Designing a minibinder against ribosomal protein mL53

The surface covered by our binder was a patch of strands, helix and loops on mL53, a large ribosomal subunit protein from Dictyosteliales. The binder was a miniprotein of 82 residues.

Target sequence: MSVNILATLQSLTFRFCTLGTNTKSLRSVIPLATNKRVVDNAPQCQVKYEFLQDPKEEPIIIVKYSDGQEQSIKTKNLHLDGIVDIIQSTKQAIRVEEIKKMHSPETTLQEILQPVTKKKDTGAKANKK

Starting binder: GRPNTELVRVYDIPGEDMERIMRLMRRLQPAIERGDYREVERIARRYEDLKQLEIVMKISSNSDDPRYRRAARVLERYLRRQ

A model of the two together, with the target as the first chain:
Amino acid sequence: MSVNILATLQSLTFRFCTLGTNTKSLRSVIPLATNKRVVDNAPQCQVKYEFLQDPKEEPIIIVKYSDGQEQSIKTKNLHLDGIVDIIQSTKQAIRVEEIKKMHSPETTLQEILQPVTKKKDTGAKANKK
Amino acid sequence: GRPNTELVRVYDIPGEDMERIMRLMRRLQPAIERGDYREVERIARRYEDLKQLEIVMKISSNSDDPRYRRAARVLERYLRRQ
């Protein structure tokens, strides 16, 4: 697999009760964060477990991003793809915000983000800004 | 906090090992909750992966439920003999 969920993260914490229900989605993320290839390619990211006592508590993934922002993702009603999308989208938003702080008015997203042509540039402002 | 909220130290735990740890916890649960610590020890003796058993012992030792803390002492005593 080419996706490294740990890339650019400071930490990823799995907080759940081992006897709890509704932990399936959280547990599906664990292999993506713990295989040797992923860990070796992101040695600065700490992967942690916090084992809760009360099986009724919601399973949560806590992500600390490169800018120090922390996010708690309640996984009960999400699937693996949704969890991955939240994390990767947040990484991208942080990257875009960092670029906006550094760029001149003439710099566009196509120069900074990817080799995507200017076709989407119709909405350079706001960047959804 | 003051009850134990200290993080369990992180080992590399592949997803399949976490599934096995959770199954072991569920297998132990009925014996622990009825106070059958001889059965806790019997289950431990049949379990092949001592590292996973140690993780289960550590999880149980941090429980707010004294039945799980006592099970942890049983597991720790067994593990010391190995």

At the outset, the binder's strand and the loop after it lay along target Tyr49, Glu50 and Phe51. Its first helix reached target Phe16, Leu19 and Arg27, while its third helix and the following loop met target Phe51 and Gln53.

All structures and binding changes here were computed, and none was checked by experiment. A script chose the swaps, always in the binder, and each variant was compared with the baseline, the best design up to that point.

1. We began with Gln29Glu and Asp64Lys. Gln29, in the first helix, rested on target Leu19, and Asp64, in a loop, grazed target Gln53. With both in place, the binder was predicted to bind worse. Lys64 reached target Asp54 and the strand gained contacts, but Glu29 hardly met Leu19, and binder Glu19 lost its salt bridge to target Arg27. Those losses may have outweighed the gains.

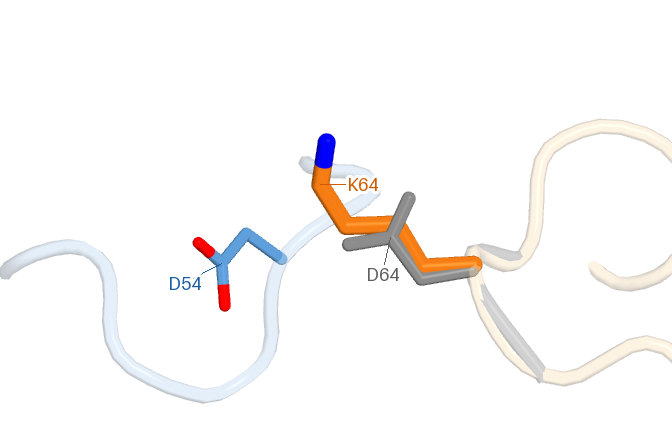
Asp64Lys near target Asp54, with the old binder laid onto the new pose; in close-ups the old side chain is gray, the new one orange and target residues blue. Dashes in these pictures mark polar contacts in a single prediction; some don't hold up in repeat predictions, and the text doesn't count them.

2. Arg26Leu changed a first-helix residue that lay against target Leu19 and hydrogen-bonded to the backbone of target Gly20. The swap seemed to hurt predicted binding badly, and no reliable pose emerged. Leucine keeps some greasy surface but lacks arginine's reach and charged tip, which this position may need.

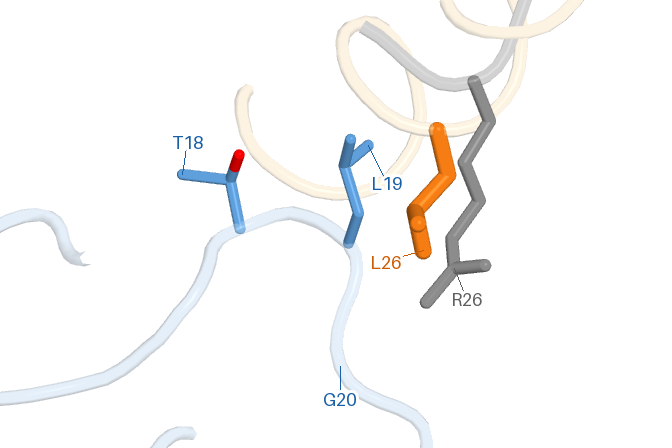
Arg26Leu with target Thr18, Leu19 and Gly20.

3. Gln29Asp returned to the glutamine resting on target Leu19. Introducing it was expected to lower binding sharply, and the binder could not be placed with confidence. As with the earlier glutamate, a negative charge probably made a poor neighbor for leucine; aspartate is also shorter and less comfortable in a helix.

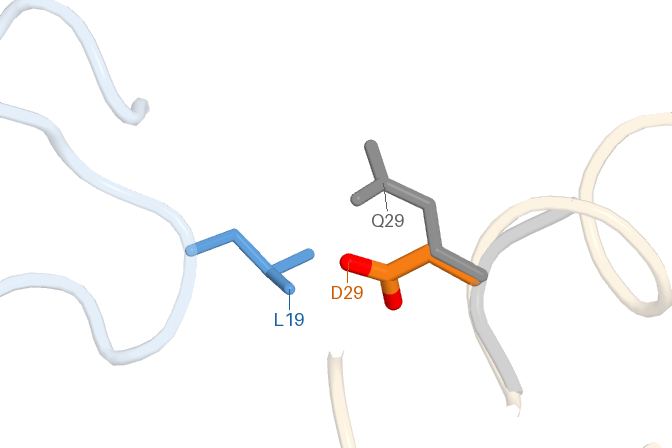
Gln29Asp beside target Leu19, with the variant laid onto the earlier design's pose.

4. Next came Pro14His and Met22Phe. Pro14, in a loop, brushed target Thr34, while Met22, in the first helix, nestled against target Phe16, Thr18 and Arg27. The binder ended up with far worse predicted binding and no dependable pose. A rigid ring may not fit where flexible methionine did, though losing the proline could also have unsettled the loop.

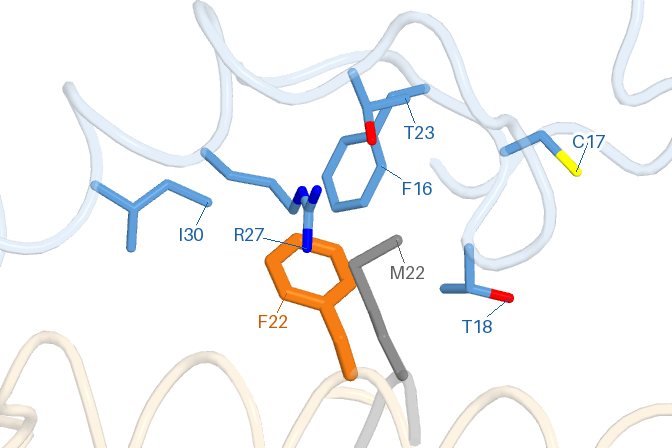
Met22Phe among target Phe16, Thr18, Arg27 and Ile30.

5. Val10Leu was paired with Met18Phe. Val10, on the strand, only skimmed target Tyr49; Met18, in the first helix, touched target Phe16, Tyr49 and Phe51. This variant fell far short of the baseline in modelled binding, with no trustworthy pose. Both swaps added bulk near the same aromatic cluster, so crowding was plausible, from either or both.

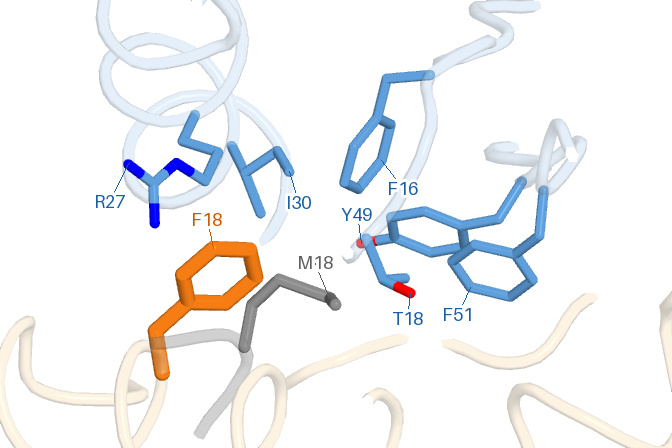
Met18Phe facing target Phe16, Tyr49 and Phe51.

6. Tyr11Lys and Ser63Tyr altered a strand residue that grazed target Tyr49 and a loop residue hydrogen-bonded to target Gln53. The result was a predicted improvement, and both swaps entered the baseline. Tyr63 lay against Gln53, Lys11 brushed target Val47, and binder Met25 gained contact with target Thr18. The ring's broader surface may have helped, but neither swap was tested alone.

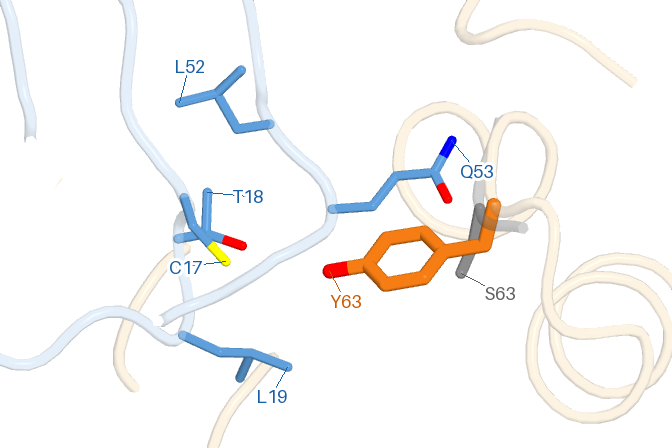
Ser63Tyr near target Leu19, Leu52 and Gln53.

7. Gly15Ala added a methyl group at the start of the first helix, where glycine had scarcely reached target Ile30 and Thr34. With alanine there, the model suggested better binding, and the swap was carried forward. Ala15 settled against target Ile30 and Pro31. It probably filled a small hydrophobic gap, and alanine also favors a helix more than glycine does.

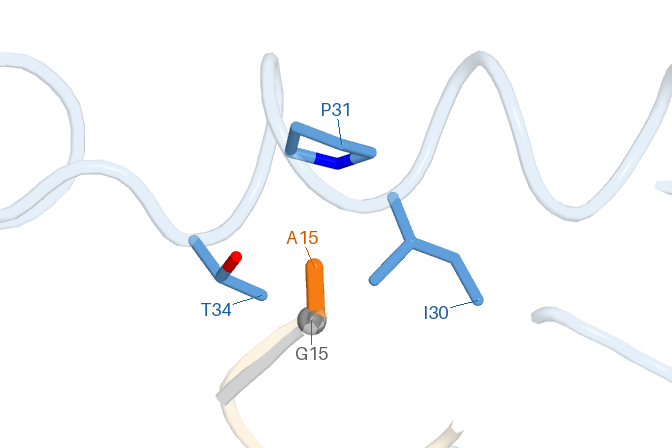
Gly15Ala opposite target Ile30, Pro31 and Thr34.

8. Val10Trp came with Ile59Met. Val10 lightly touched target Val47, Lys48 and Tyr49, and Ile59, in the third helix, leaned on target Phe51. The pair appeared to do great harm to predicted binding, leaving the pose uncertain. Position 10 had again been enlarged, hinting at limited room, although a changed contact with Phe51 could also have mattered.

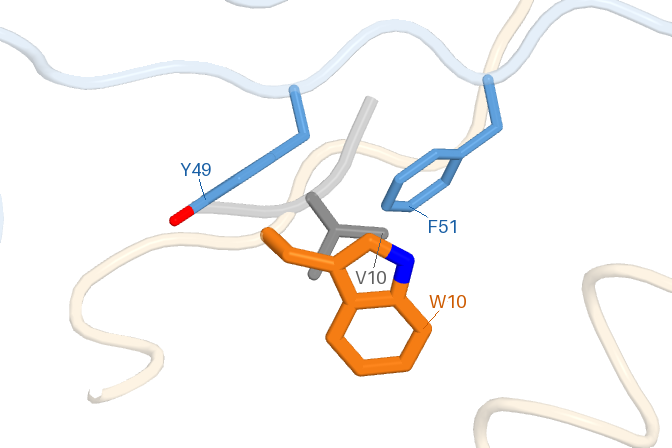
Val10Trp beside target Tyr49 and Phe51.

9. Met22Glu and Ile55Trp replaced the methionine lying on target Phe16, Thr18 and Arg27, and a third-helix isoleucine with no consistent target contact. Introducing them lowered computed binding greatly, and no convincing pose was found. Glutamate might pair with Arg27, but it would bring charge up against Phe16. The large tryptophan could equally have disturbed the binder's own packing.

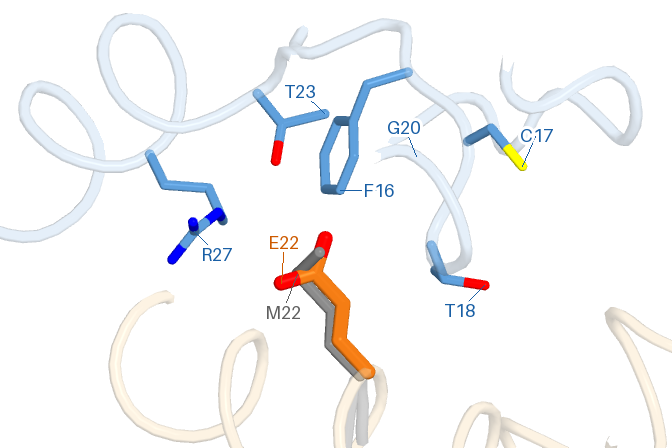
Met22Glu near target Phe16, Thr18 and Arg27, with the variant laid onto the earlier design's pose.

10. Glu19Ile and Tyr63Phe followed. Glu19, in the first helix, formed a salt bridge with target Arg27, and Tyr63 rested on target Gln53. Here the binder came out far worse in predicted binding. Ile19 had no lasting contact, Phe63 shifted to target Leu19, and binder Asp64 lost a backbone hydrogen bond to Gln53. Removing the charge pair was a likely cost, possibly compounded by losing tyrosine's hydroxyl.

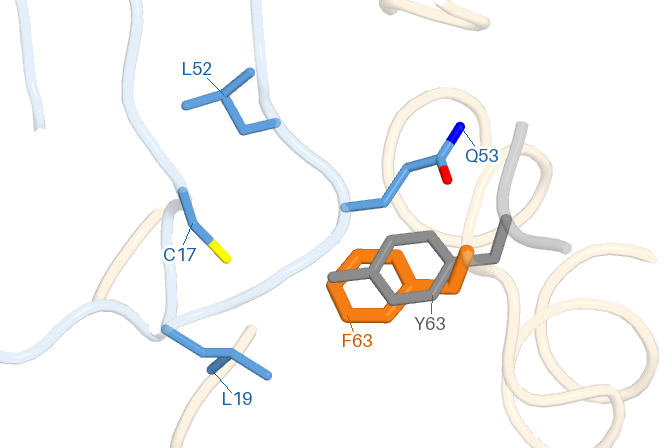
Tyr63Phe with target Cys17, Leu19, Leu52 and Gln53.

11. Arg26Thr and Tyr63Trp changed the arginine bonded to the backbone of target Gly20 and the tyrosine against target Gln53. The variant's modelled binding lagged far behind the baseline. Trp63 spread over target Cys17, Leu19 and Gln53, while Thr26 only grazed Leu19. Given the Arg26Leu result, losing the long, basic side chain was a reasonable suspect, though tryptophan may have contributed.

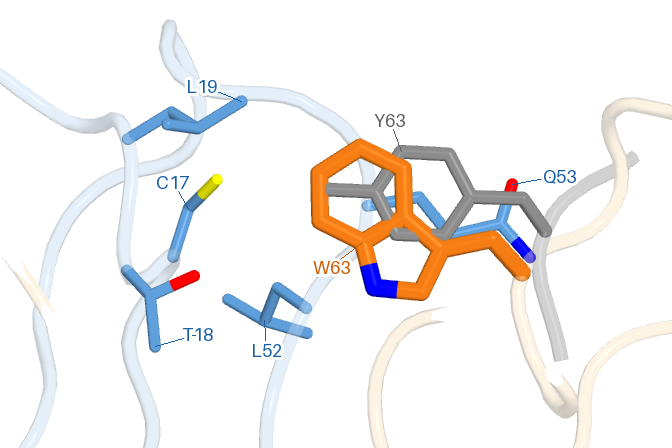
Tyr63Trp with target Cys17, Leu19 and Gln53.

12. Leu7Pro was combined with Met18Val. Leu7, just before the strand, had no regular target contact in this baseline; Met18 lay on target Phe16, Tyr49 and Phe51. The prediction was an advance on the baseline, and both swaps stayed. Pro7 met target Glu50, and Val18 kept only Tyr49. Binder Val8 paired backbones with target Phe51, and binder Asn4 and Thr5 made backbone hydrogen bonds to target Gln53 and Arg15, although binder Asn62 and Asp64 lost theirs to Gln53. A stiffer loop, a smaller residue at 18, or both may have let the strand seat more closely.

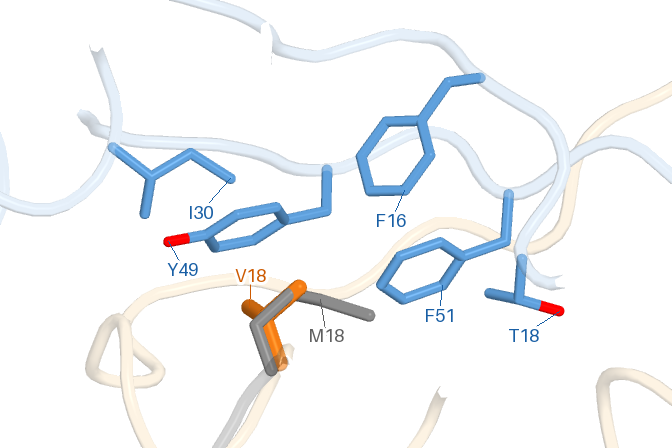
Met18Val facing target Phe16, Tyr49 and Phe51.

13. Arg26Lys exchanged one basic residue for another, at a position that now only brushed target Leu19. With lysine in place, the binder was expected to bind about the same, so arginine stayed. Lys26 lay against Leu19. Set beside leucine and threonine, this suggested that length and positive charge mattered more than arginine's particular hydrogen bonds.

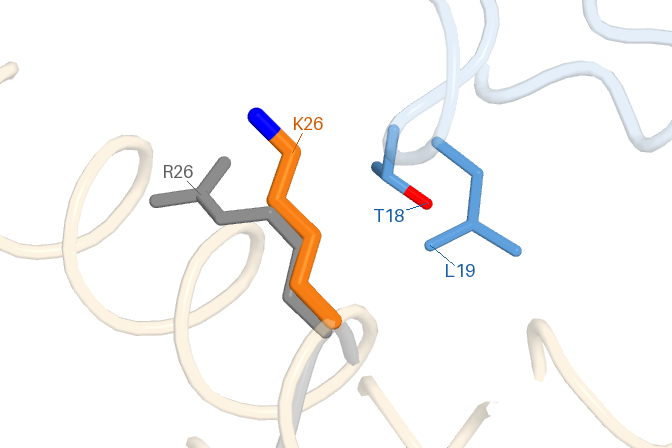
Arg26Lys beside target Thr18 and Leu19.

14. Glu19Gly removed the side chain that formed the salt bridge with target Arg27. The change seemed to hurt predicted binding. Gly19 made no persistent contact, and backbone hydrogen bonds from binder Thr5 to target Arg15 and binder Ala15 to target Thr34 disappeared. Together with the isoleucine variant, this pointed to the value of the charge pair, though glycine may also have loosened the helix.

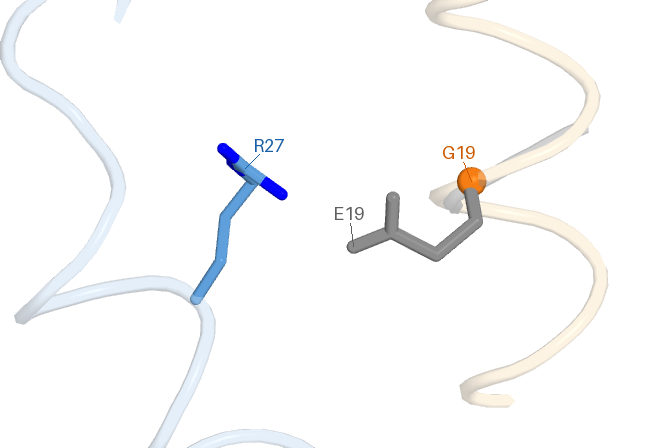
Glu19Gly opposite target Arg27.

15. Ala15Leu enlarged the residue that sat on target Ile30 and Pro31 and bonded through its backbone to target Thr34. Introducing leucine was predicted to lower binding. It still touched Ile30 and Pro31, but the Thr34 bond went, as did the backbone hydrogen bond from binder Ile13 to target Tyr49. The gap apparently suited a methyl group, and more bulk may have nudged the binder aside.

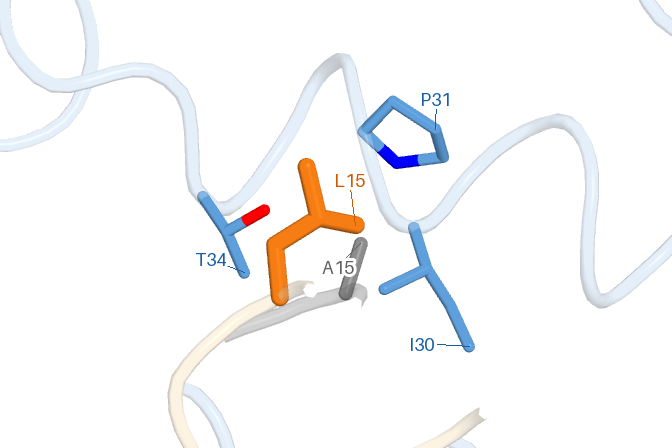
Ala15Leu against target Ile30, Pro31 and Thr34.

16. Val8Ile lengthened a strand residue whose backbone paired with target Phe51. The binder ended up weaker in the prediction. Ile8 kept that pairing, and some packing appeared elsewhere, but binder Thr5 lost its bond to target Arg15 and binder Asp64 let go of target Gln53. The local contacts did not explain the decline; a small shift in pose might.

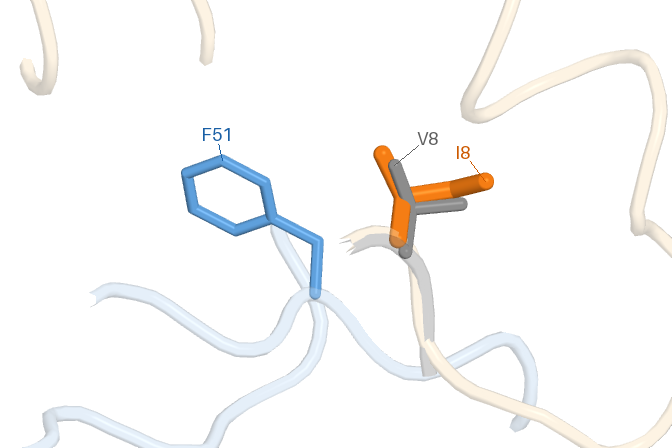
Val8Ile beside target Phe51.

17. Arg9Phe and Asp12Glu came next. Arg9, on the strand, made a salt bridge with target Glu50, and Asp12, just beyond it, paired backbones with target Val47. The variant greatly underperformed the baseline in computed binding. Phe9 touched Glu50 but could not complement its charge, Glu12 hardly reached Val47, and binder Asn4 and Thr5 lost their backbone bonds. Either swap could have weakened the hold along the strand.

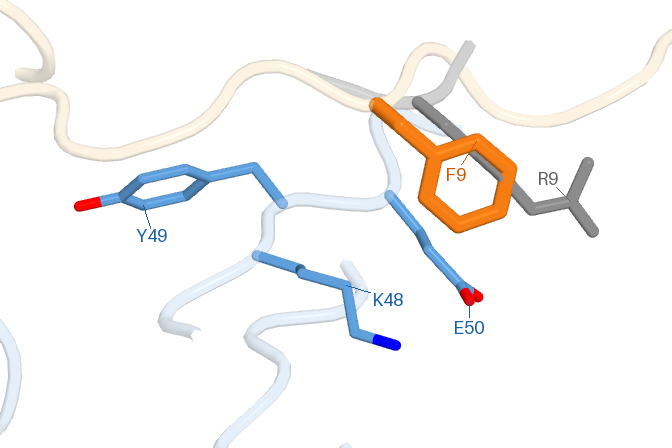
Arg9Phe with target Lys48, Tyr49 and Glu50.

18. Ile21Val and Tyr63Leu trimmed a first-helix residue that skimmed target Thr18 and the tyrosine on target Gln53. The predicted outcome was a large step back. Val21 made no stable contact, while Leu63 touched target Leu19 and Gln53. Binder Arg9 came close to the like-charged target Arg15, and binder Thr5 and Ile13 lost backbone bonds. The binder seemed to have shifted, through either swap or both.

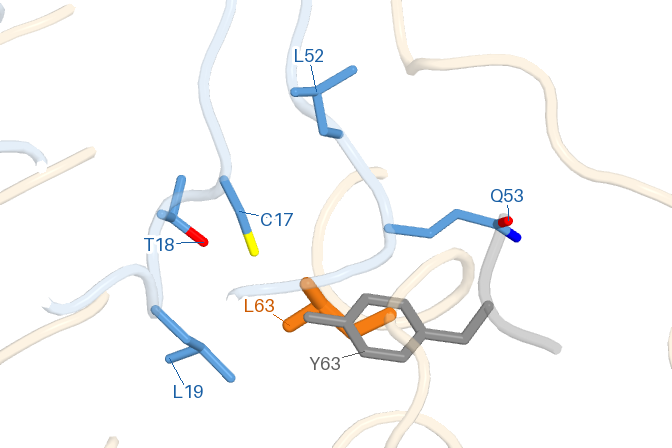
Tyr63Leu near target Leu19, Leu52 and Gln53.

19. Met22Asp was paired with Asp64Leu. Met22 still lay on target Phe16, Thr18 and Arg27, and Asp64 touched and hydrogen-bonded to target Gln53. With these in place, the model indicated far worse binding. Asp22 formed a salt bridge with Arg27 but gave up methionine's packing, and Leu64 touched target Gln53 and Asp54 without the hydrogen bond. Binder Arg9 and Arg26 also approached target Arg15 and Arg27, respectively. The new charge pair probably could not repay those losses and repulsions.

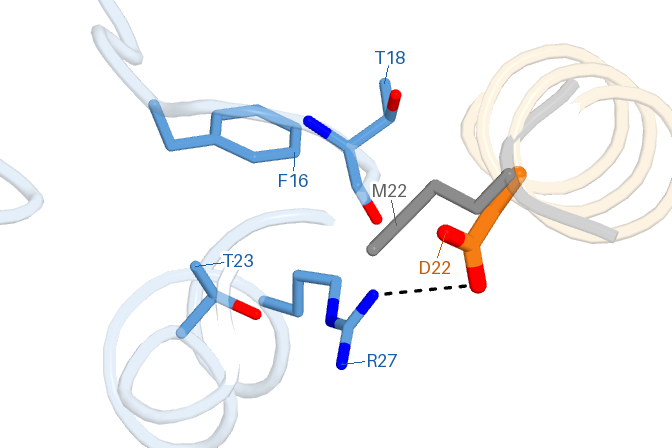
Met22Asp among target Phe16, Thr18, Thr23 and Arg27.

The best design overall was variant 12, carrying Leu7Pro, Tyr11Lys, Gly15Ala, Met18Val and Ser63Tyr. Its predicted binding was far better than the starting binder's, and its interface was modelled with confidence.

Final binder: GRPNTEPVRVKDIPAEDVERIMRLMRRLQPAIERGDYREVERIARRYEDLKQLEIVMKISSNYDDPRYRRAARVLERYLRRQ

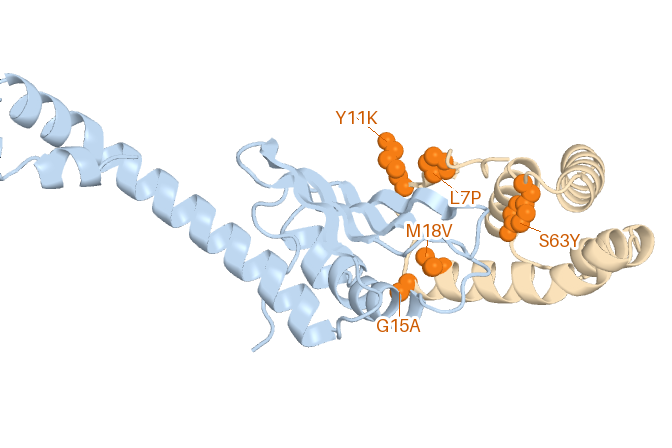
The final complex, with the target pale blue, the binder pale orange and side chains that differ from the start shown as orange spheres.

So what did this target want? The predictions favored a binder strand paired with the target's own, through the backbones of binder Val8, Val10 and Asp12 against target Phe51, Tyr49 and Val47. They favored salt bridges from binder Arg9 to target Glu50 and from binder Glu19 to target Arg27. In the first helix, they preferred alanine at 15 against target Ile30 and Pro31, flexible methionine at 22 against target Phe16, a long basic residue at 26, and neutral glutamine at 29 beside target Leu19. Binder Pro7, Lys11, Val18 and Tyr63 were favored too, with Tyr63 and Asp64 holding target Gln53, although those four swaps were judged only in pairs.

The predictions argued against extra bulk at binder positions 8 and 15, acids at 29, and removing the charge at 19 or 26. Less certainly, because other swaps came along, they disfavored larger residues at 10, phenylalanine at 18 or 22, acids at 22, and replacing Arg9 or Tyr63.